# Fitting an antibody to a Variovorax DUF1488 protein

How does an antibody grip a surface where charged and greasy side chains sit together? This site on a DUF1488 family protein from Variovorax mixes arginines with isoleucines along its strands, with aspartate, phenylalanine and proline in nearby loops. A binder has to cover the nonpolar parts without burying polar groups unpartnered.

Target sequence: MDFEGIYCFDTAAVRFAIYPDGHDGARIIGQISEETLHDVFGTRDLGDRLLETCKAHFDAIGAAALKRYRTDPNQPIVLTVDDFSQRLSPRSGGSQTAPQATPLAA

Starting antibody Fv: VH: QITLKESGPTLVKPTQTLTLTCTFSGFSLSKGWNAVSWIRQPPGKALEWLASIPFDDKKRNNPSLKSRLTVTKDTSKNQVVLTMTNMDPVDTATYYCARIDLDSSIYSRMDVWGQGTLVTVSS VL: DIQMTQSPSSLSTSVGDRVTITCRASQGISKSLAWYQQKPGKAPKLLIYAASTLQSGVASRFSGSGSGTDFTFTISSLQPEDVATYFCQQNYRKSWTFGQGTKLEIK

Backbone model:
């Protein structure tokens, strides 16, 4: 699954496109902040390196964006921690440290 | 068709506060991937970006102008208001507002501009 | 701030000639660069965004290229209506900055 996105330094966020019906079909634009990427996926990456985080987790990011689109296709898609609260995984790598994402209303 | 028009005073005295209104049509700042930007151009000089306000209200101001700038929106009236405090003769310029299209590409662009309004700061 | 330096500052050439204007960024801006045309007393008009993407409704004689720090704007065959000032603009960082402009005239 190919990821298409850029890091926007002025908003500290990744802007991305998804094509649920292929590149000849509808394009859906979404945005996910650096803070949300850190909180949801546990990355320490900054700036342009967050594009690799988005590529690695594109199935989750794409699914969240599609869910937002299906709820309201006219509203800009700005993903937050709440869009991933049911998908948060425990941190892997030996000792379990359970990160606590505090979901907001939704 | 997307249009924007700047309105406000054309003459301001030093130290006064300038208030400019951008009235737009053909797009929304409450729905859709849009923002409005303010830009100025002193006579015969380069353009200078002042501020932007997007659909999600995460405003951006030119840091060289510090706290002199306030940008607000009224999405029900399709208006964006720029306030600039402590005006000085060096602030004499044509002031423009422009639509930022955030939907057609992952790269942003200022694709439609207002006609501009000249603001002279003079005693 | 990212400084945008255009070259040349003015240019006088003939109808039908190829025109080339360059823009250099003081640091890398990827493809986050736009080109504008401005005629006296008028608002700027967007010609090119994302370094090389032609804005809808803009004549195909206009083109742009480059990435990183070095960018080029080209008019393939100058027309009389192309007399204007041209400038680049970066939108990579918060303090968006413009080049100082290139005034294009016909001999």

All structures and effects described here were computed, with designs judged at the predicted interface, and none was measured. H: and L: mark the antibody's heavy and light chains, and residues without a prefix belong to the target. Numbering runs sequentially along each chain.

In the starting model, the CDR-H3 loop made backbone hydrogen bonds with Arg15 and Arg27 and set H:Ile106 against the target's strands. H:Trp33 and H:Phe55 met the surface around Pro76, while H:Arg60 and CDR-L3 reached the loop carrying Phe9 and Asp10. At each step, a script mutated the incumbent, the best design so far.

## Step 1: H:serine 105 to arginine

Arginine at H:105 was predicted to bind worse. The serine had made a backbone hydrogen bond to Arg15, whereas the variant could not be placed reliably. Another positive charge may have been unwelcome near the target's arginines.

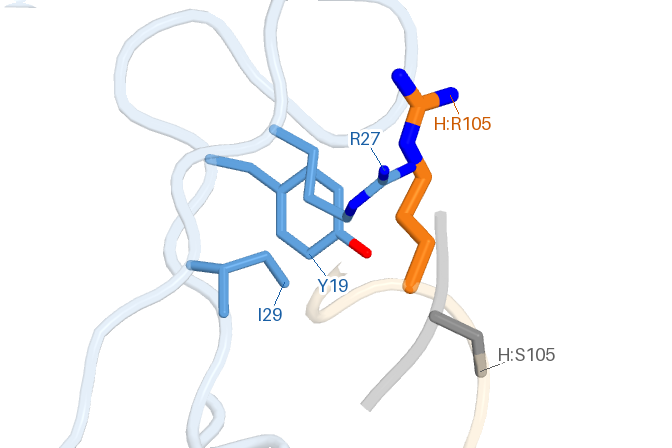
H:serine 105 (gray) to arginine (orange), overlaid on the incumbent's pose, with target Tyr19, Arg27 and Ile29 in blue. In every panel, a dashed line is a polar contact in that particular model; the text follows the consensus of the predictions, so the two can differ.

## Step 2: H:tryptophan 33 to lysine

The calculation disfavored lysine at H:33. In CDR-H1, the tryptophan had covered Ile29, Gly30, Pro76 and Ile77. The variant's pose was uncertain, but a thin, charged chain was probably a poor substitute for a broad ring on this nonpolar patch.

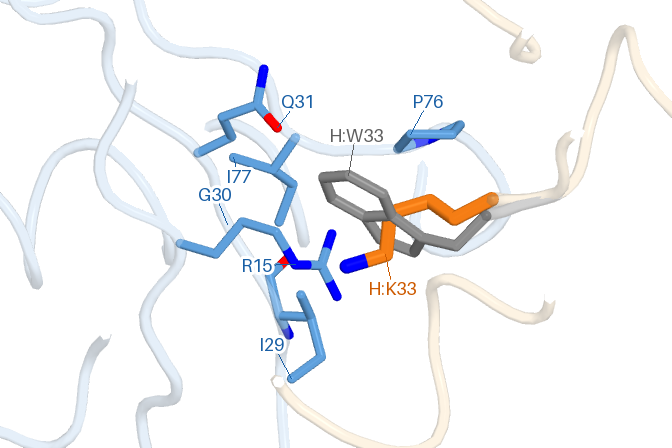
H:tryptophan 33 to lysine, overlaid on the incumbent's pose beside Ile29, Gly30, Pro76 and Ile77.

## Step 3: H:glycine 32 to leucine

Leucine at H:32 was expected to hurt. The glycine had only grazed Asn74 and Pro76, and no dependable pose emerged for its replacement. Such light contact did not explain the loss, though the loop may have needed glycine's flexibility.

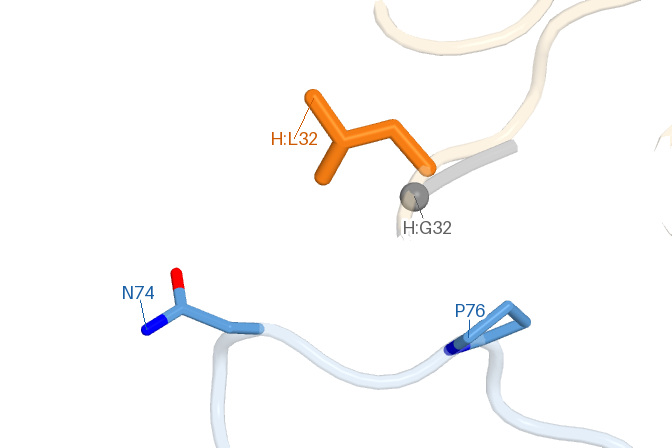
H:glycine 32 to leucine, near Asn74 and Pro76.

## Step 4: H:serine 104 to glycine and H:serine 105 to glycine

With both serines changed to glycine, predicted binding worsened. H:Ser104 had made a backbone hydrogen bond to Arg27, and H:Ser105 one to Arg15. The new contacts were unclear. Glycine can form such bonds too, but consecutive glycines may have loosened the loop presenting them.

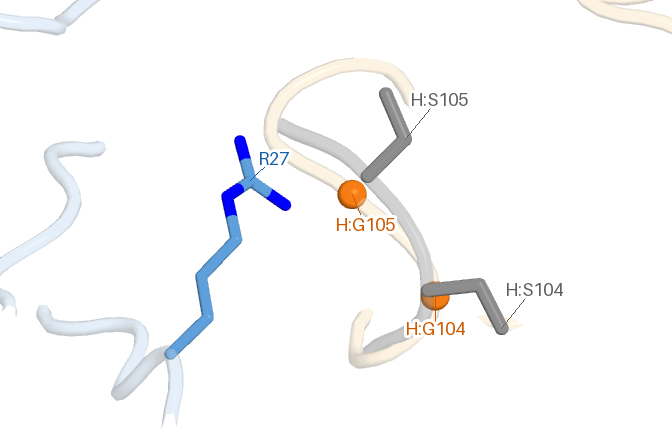
H:serine 104 to glycine and H:serine 105 to glycine, with Arg27.

## Step 5: H:arginine 60 to phenylalanine

Phenylalanine at H:60 was disfavored by the calculation. This CDR-H2 arginine had rested against Asp10, a natural partner for its positive charge. The variant gave no trustworthy pose, but losing that charge match was a plausible cause.

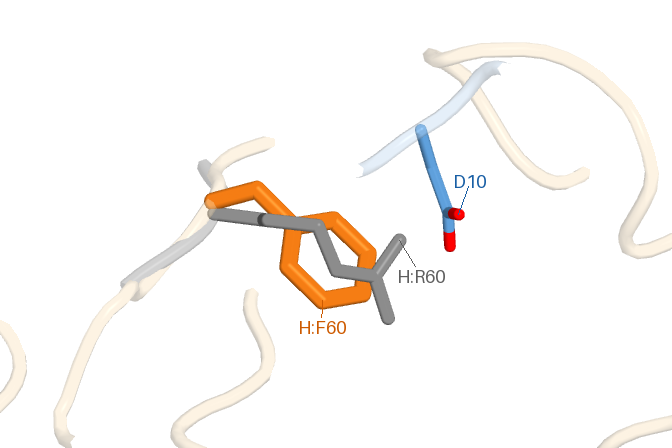
H:arginine 60 to phenylalanine, superimposed on the incumbent's pose next to Asp10.

## Step 6: H:serine 104 to lysine

The H:Lys104 variant was predicted to bind worse. Whether the serine's backbone hydrogen bond to Arg27 survived was unknown, because the new pose was unreliable. Repulsion between lysine and that arginine may have contributed.

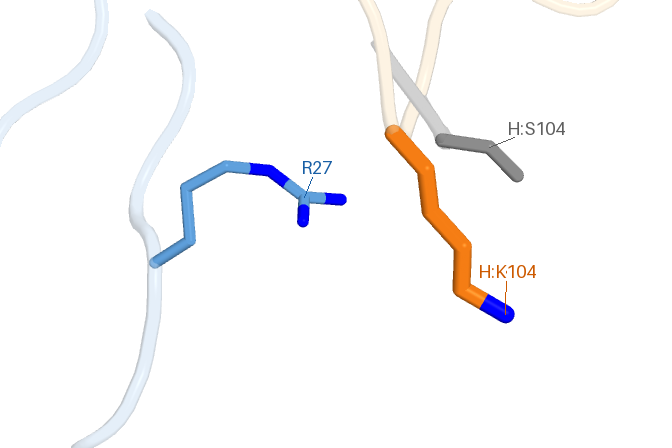
H:serine 104 to lysine, laid over the incumbent's pose beside Arg27.

## Step 7: H:leucine 102 to tyrosine and H:tyrosine 107 to tryptophan

Together, H:Tyr102 and H:Trp107 were expected to hurt, so the starting design remained the incumbent. H:Leu102 had touched Arg15 and made a backbone hydrogen bond to it, while H:Tyr107 lay against Ile6. With both enlarged at once and the pose in doubt, neither mutation could be blamed alone.

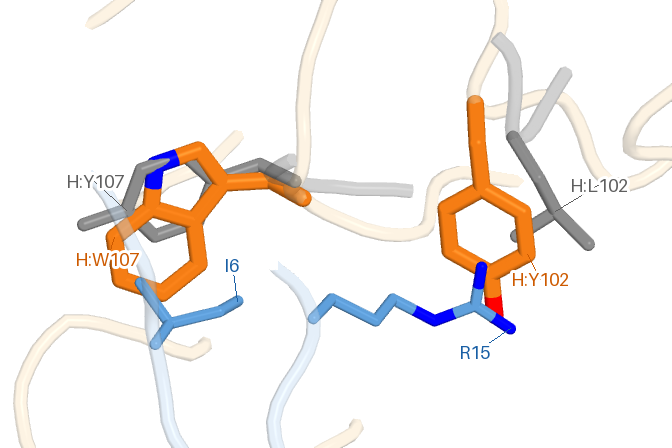
H:leucine 102 to tyrosine and H:tyrosine 107 to tryptophan, with Ile6 and Arg15.

## Step 8: H:leucine 102 to tryptophan

Tryptophan at H:102 was predicted to bind better, and this variant became the incumbent. The position lost its backbone hydrogen bond to Arg15 but stayed pressed against that residue, which H:Ile106 now leaned on too. Aromatic rings can pair well with arginine, which may have outweighed the lost bond.

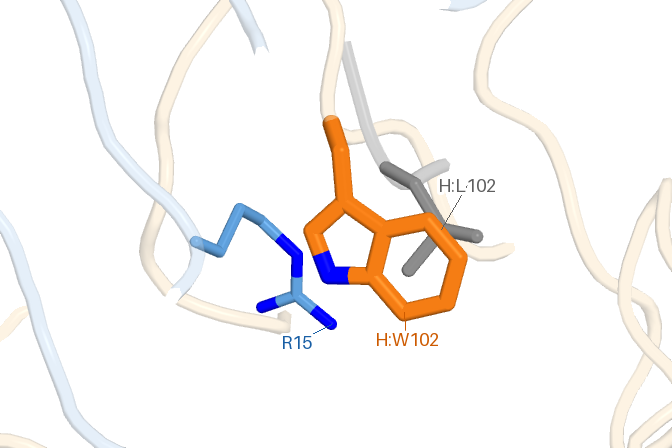
H:leucine 102 to tryptophan, beside Arg15.

## Step 9: H:isoleucine 106 to proline

The calculation went against proline at H:106. The isoleucine had nestled among Glu4, Gly5, Ile6, Arg15 and Phe16, with a backbone hydrogen bond to Arg15. Proline lacks a backbone NH and restricts the chain, so it may have disrupted this arrangement, although its own placement was uncertain.

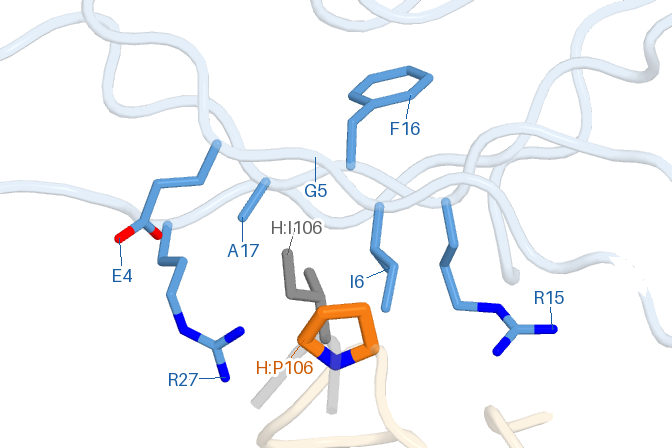
H:isoleucine 106 to proline, with Glu4, Gly5, Ile6, Arg15 and Phe16.

## Step 10: H:serine 105 to aspartate

Aspartate at H:105 was expected to hurt badly. In this incumbent the serine only brushed Arg27, and the variant had no credible pose, so contacts did not explain so large a loss. With arginine also disfavored here, the position may have preferred something small and neutral.

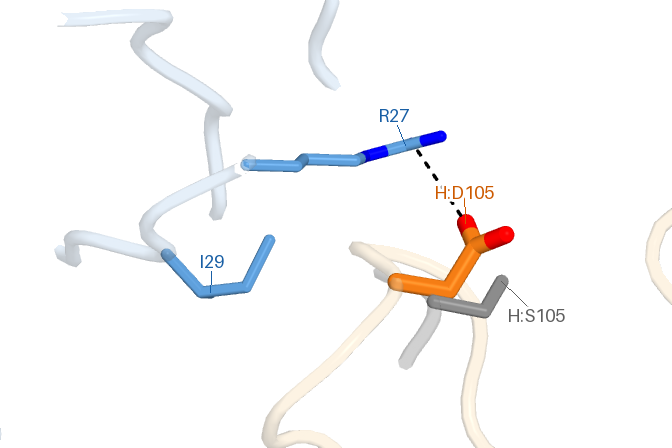
H:serine 105 to aspartate, near Arg27 and Ile29.

## Step 11: H:serine 104 to phenylalanine and H:isoleucine 106 to lysine

Predicted binding was far worse with H:Phe104 and H:Lys106. The old residues had made backbone hydrogen bonds to Arg27 and Arg15, respectively, and the new ones could not be located with confidence. Bulk at the serine's position, charge in the isoleucine's niche, or both could have been responsible.

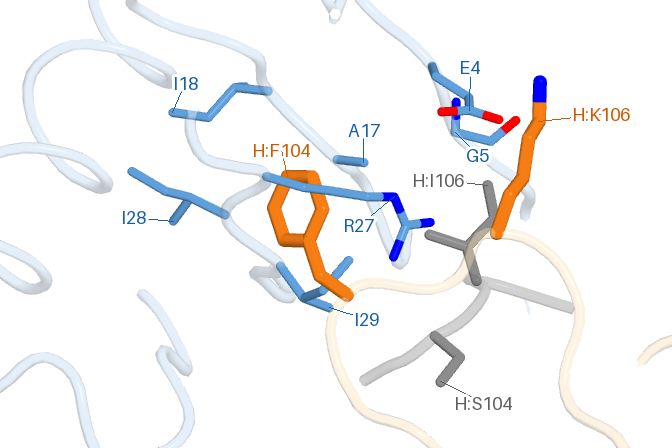
H:serine 104 to phenylalanine and H:isoleucine 106 to lysine, overlaid on the incumbent's pose near Glu4, Gly5, Arg27 and Ile29.

## Step 12: L:lysine 94 to glycine

The calculation favored glycine at L:94, and it joined H:Trp102 in the incumbent. Where the lysine had rested against Asp10, glycine made a backbone hydrogen bond to it. Elsewhere, H:Phe55 lost contact with Val78. Glycine's freedom may have let CDR-L3 turn its backbone toward the aspartate, a better trade than simply keeping an opposite charge nearby.

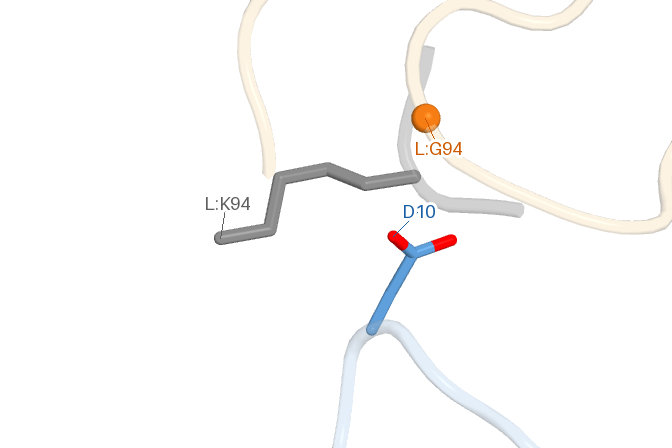
L:lysine 94 to glycine, beside Asp10.

## Step 13: H:isoleucine 106 to threonine

Threonine at H:106 was predicted to bind far worse. It keeps isoleucine's branched shape but is shorter and polar. No reliable pose showed the consequences, but the result suggested that the niche around Ile6 and Phe16 needed a larger nonpolar side chain.

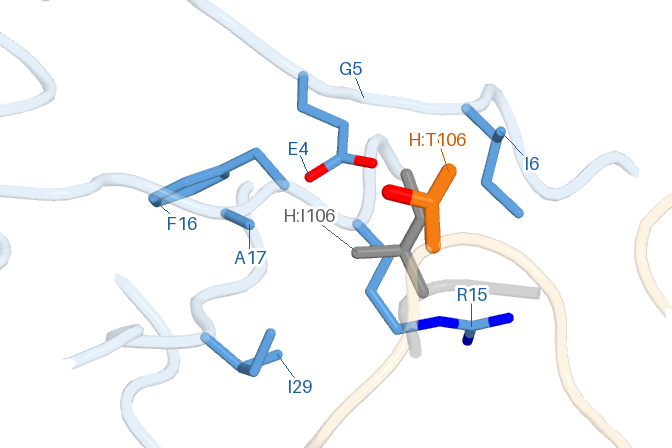
H:isoleucine 106 to threonine, superimposed on the incumbent's pose among Glu4, Gly5, Ile6, Arg15 and Phe16.

## Step 14: H:tryptophan 102 to leucine and H:aspartate 103 to glycine

Restoring H:Leu102 while introducing H:Gly103 was expected to help greatly, and both were carried forward. H:Leu102 and H:Ser105 regained backbone hydrogen bonds to Arg15, while packing against that residue from H:102 and H:Ile106 was lost. The aspartate's backbone bond to Arg27 also disappeared, with glycine merely skimming Arg15 and Ile29.

Glycine may have let the loop settle more comfortably. Step 8 had preferred tryptophan to leucine, which pointed the same way, but the glycine was never tested alone.

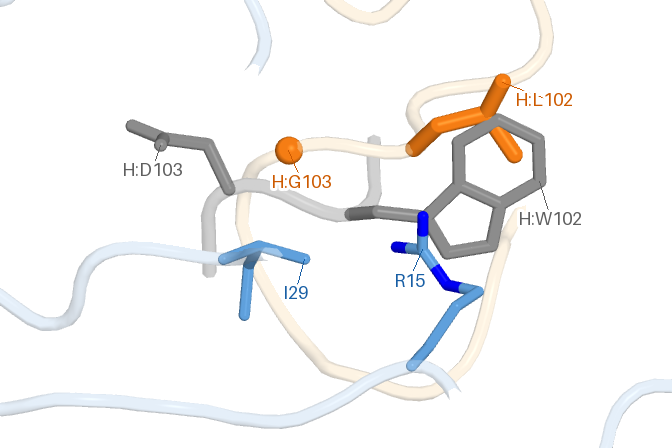
H:tryptophan 102 to leucine and H:aspartate 103 to glycine, with Arg15 and Ile29.

## Step 15: H:leucine 102 to glutamate

Glutamate at H:102 left predicted binding about the same, and the incumbent kept leucine. The backbone hydrogen bond to Arg15 persisted, while H:Trp33 exchanged contact with Gly30 and Ile77 for Val78. In this version of the loop, the backbone at H:102 seemed to matter more than the side chain's charge.

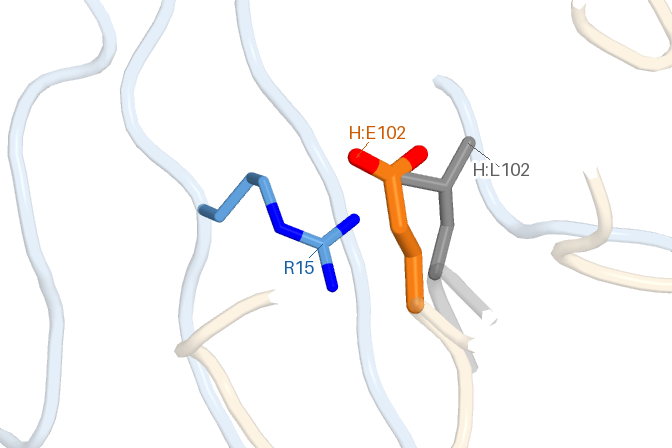
H:leucine 102 to glutamate, next to Arg15.

## Step 16: H:leucine 102 to glutamine and H:serine 105 to leucine

The pairing of H:Gln102 with H:Leu105 was strongly disfavored by the calculation. Glutamine kept the backbone hydrogen bond to Arg15, but H:Leu105 lost the serine's and instead spread across Glu4, Gly5, Ile6, Arg15, Phe16, Arg27 and Ile29.

The antibody shifted. H:Trp33 and H:Phe55 reached Val78, and H:Ser108 gained a hydrogen bond to Asp10. However, H:Trp33 lost its hydrogen bond to the Ile29 backbone, and H:Arg60 lost its packing and salt bridge with Asp10. The new contacts apparently did not repay those they displaced.

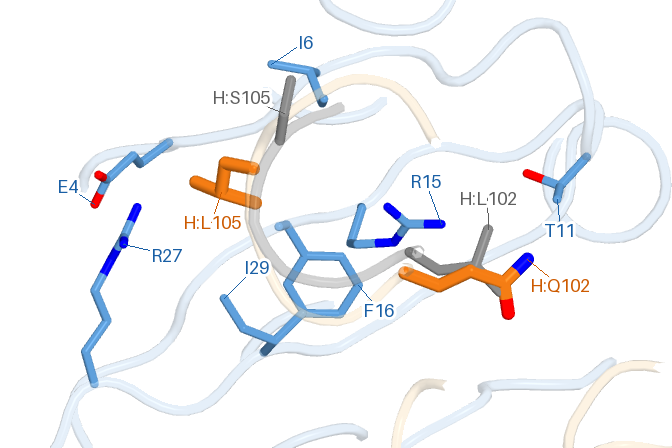
H:leucine 102 to glutamine and H:serine 105 to leucine, with the incumbent laid onto the new pose near Ile6, Arg15, Phe16, Arg27 and Ile29.

## Step 17: H:tryptophan 33 to threonine

With threonine at H:33, the antibody was predicted to bind far worse. Tryptophan had covered Ile29, Gly30, Gln31, Pro76 and Ile77 and hydrogen-bonded to the Ile29 backbone. Threonine scarcely reached Pro76, and new contact between H:Leu102 and Arg15 did not compensate. As with lysine, losing the broad ring was the likely cost.

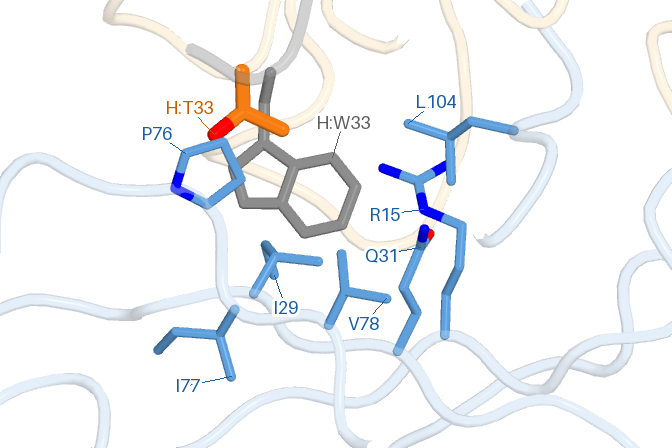
H:tryptophan 33 to threonine, with Ile29, Gln31, Pro76 and Ile77.

## Step 18: L:arginine 93 to glutamine

Glutamine at L:93 was expected to make little difference, so the incumbent stood. Both residues lay against Phe9, suggesting that this contact did not depend on a positive charge.

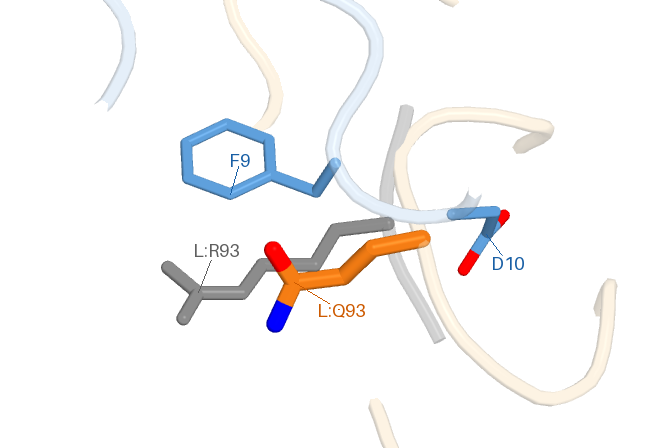
L:arginine 93 to glutamine, near Phe9 and Asp10.

## The resulting design

The best design overall came from step 14 and was predicted to bind far better than the start, with a confidently modelled interface. It carried H:aspartate 103 to glycine and L:lysine 94 to glycine, with H:102 back at its original leucine.

Final sequence: VH: QITLKESGPTLVKPTQTLTLTCTFSGFSLSKGWNAVSWIRQPPGKALEWLASIPFDDKKRNNPSLKSRLTVTKDTSKNQVVLTMTNMDPVDTATYYCARIDLGSSIYSRMDVWGQGTLVTVSS VL: DIQMTQSPSSLSTSVGDRVTITCRASQGISKSLAWYQQKPGKAPKLLIYAASTLQSGVASRFSGSGSGTDFTFTISSLQPEDVATYFCQQNYRGSWTFGQGTKLEIK

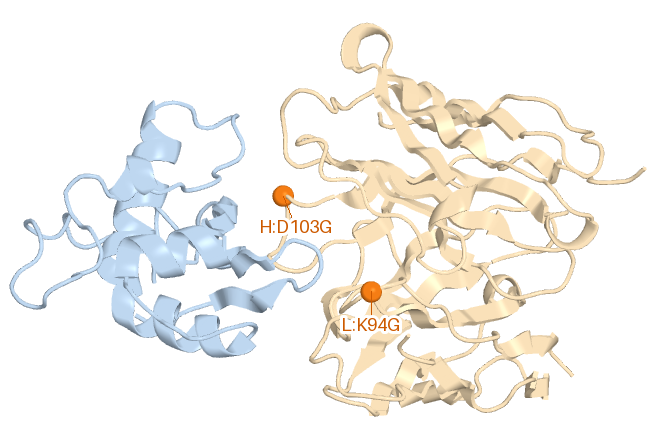
The whole final complex, with the target pale blue, the antibody pale orange and the changed positions, H:Gly103 and L:Gly94, as orange spheres.

## What this target wants from a binder

The predictions favored nonpolar anchors: a broad tryptophan ring at H:33 over the patch around Ile29 and Pro76, and isoleucine at H:106 against Glu4, Gly5, Ile6 and Phe16. Aromatic contacts accompanied them, from H:Phe55 to Pro76, H:Tyr107 to Ile6 and L:Tyr92 to Phe9, though none of these was tested alone.

In the favored model, the target's arginines were met through backbone hydrogen bonds, from H:Leu102, H:Ser105 and H:Ile106 to Arg15 and from H:Ser104 to Arg27. The preferred loop was small and neutral in the middle, with glycine at H:103 followed by the serines. Asp10 was best served by a salt bridge from H:Arg60 and a backbone hydrogen bond from L:Gly94. There was more latitude at H:102 and L:93, which tolerated glutamate and glutamine, respectively.

The calculations argued against replacing the anchors with polar or charged residues, putting proline at H:106, enlarging H:Gly32 or swapping H:Arg60 for a nonpolar ring. They also disfavored variants with charge, bulk or paired glycines at H:104 and H:105, even when the added charge was opposite to that of the nearby arginines.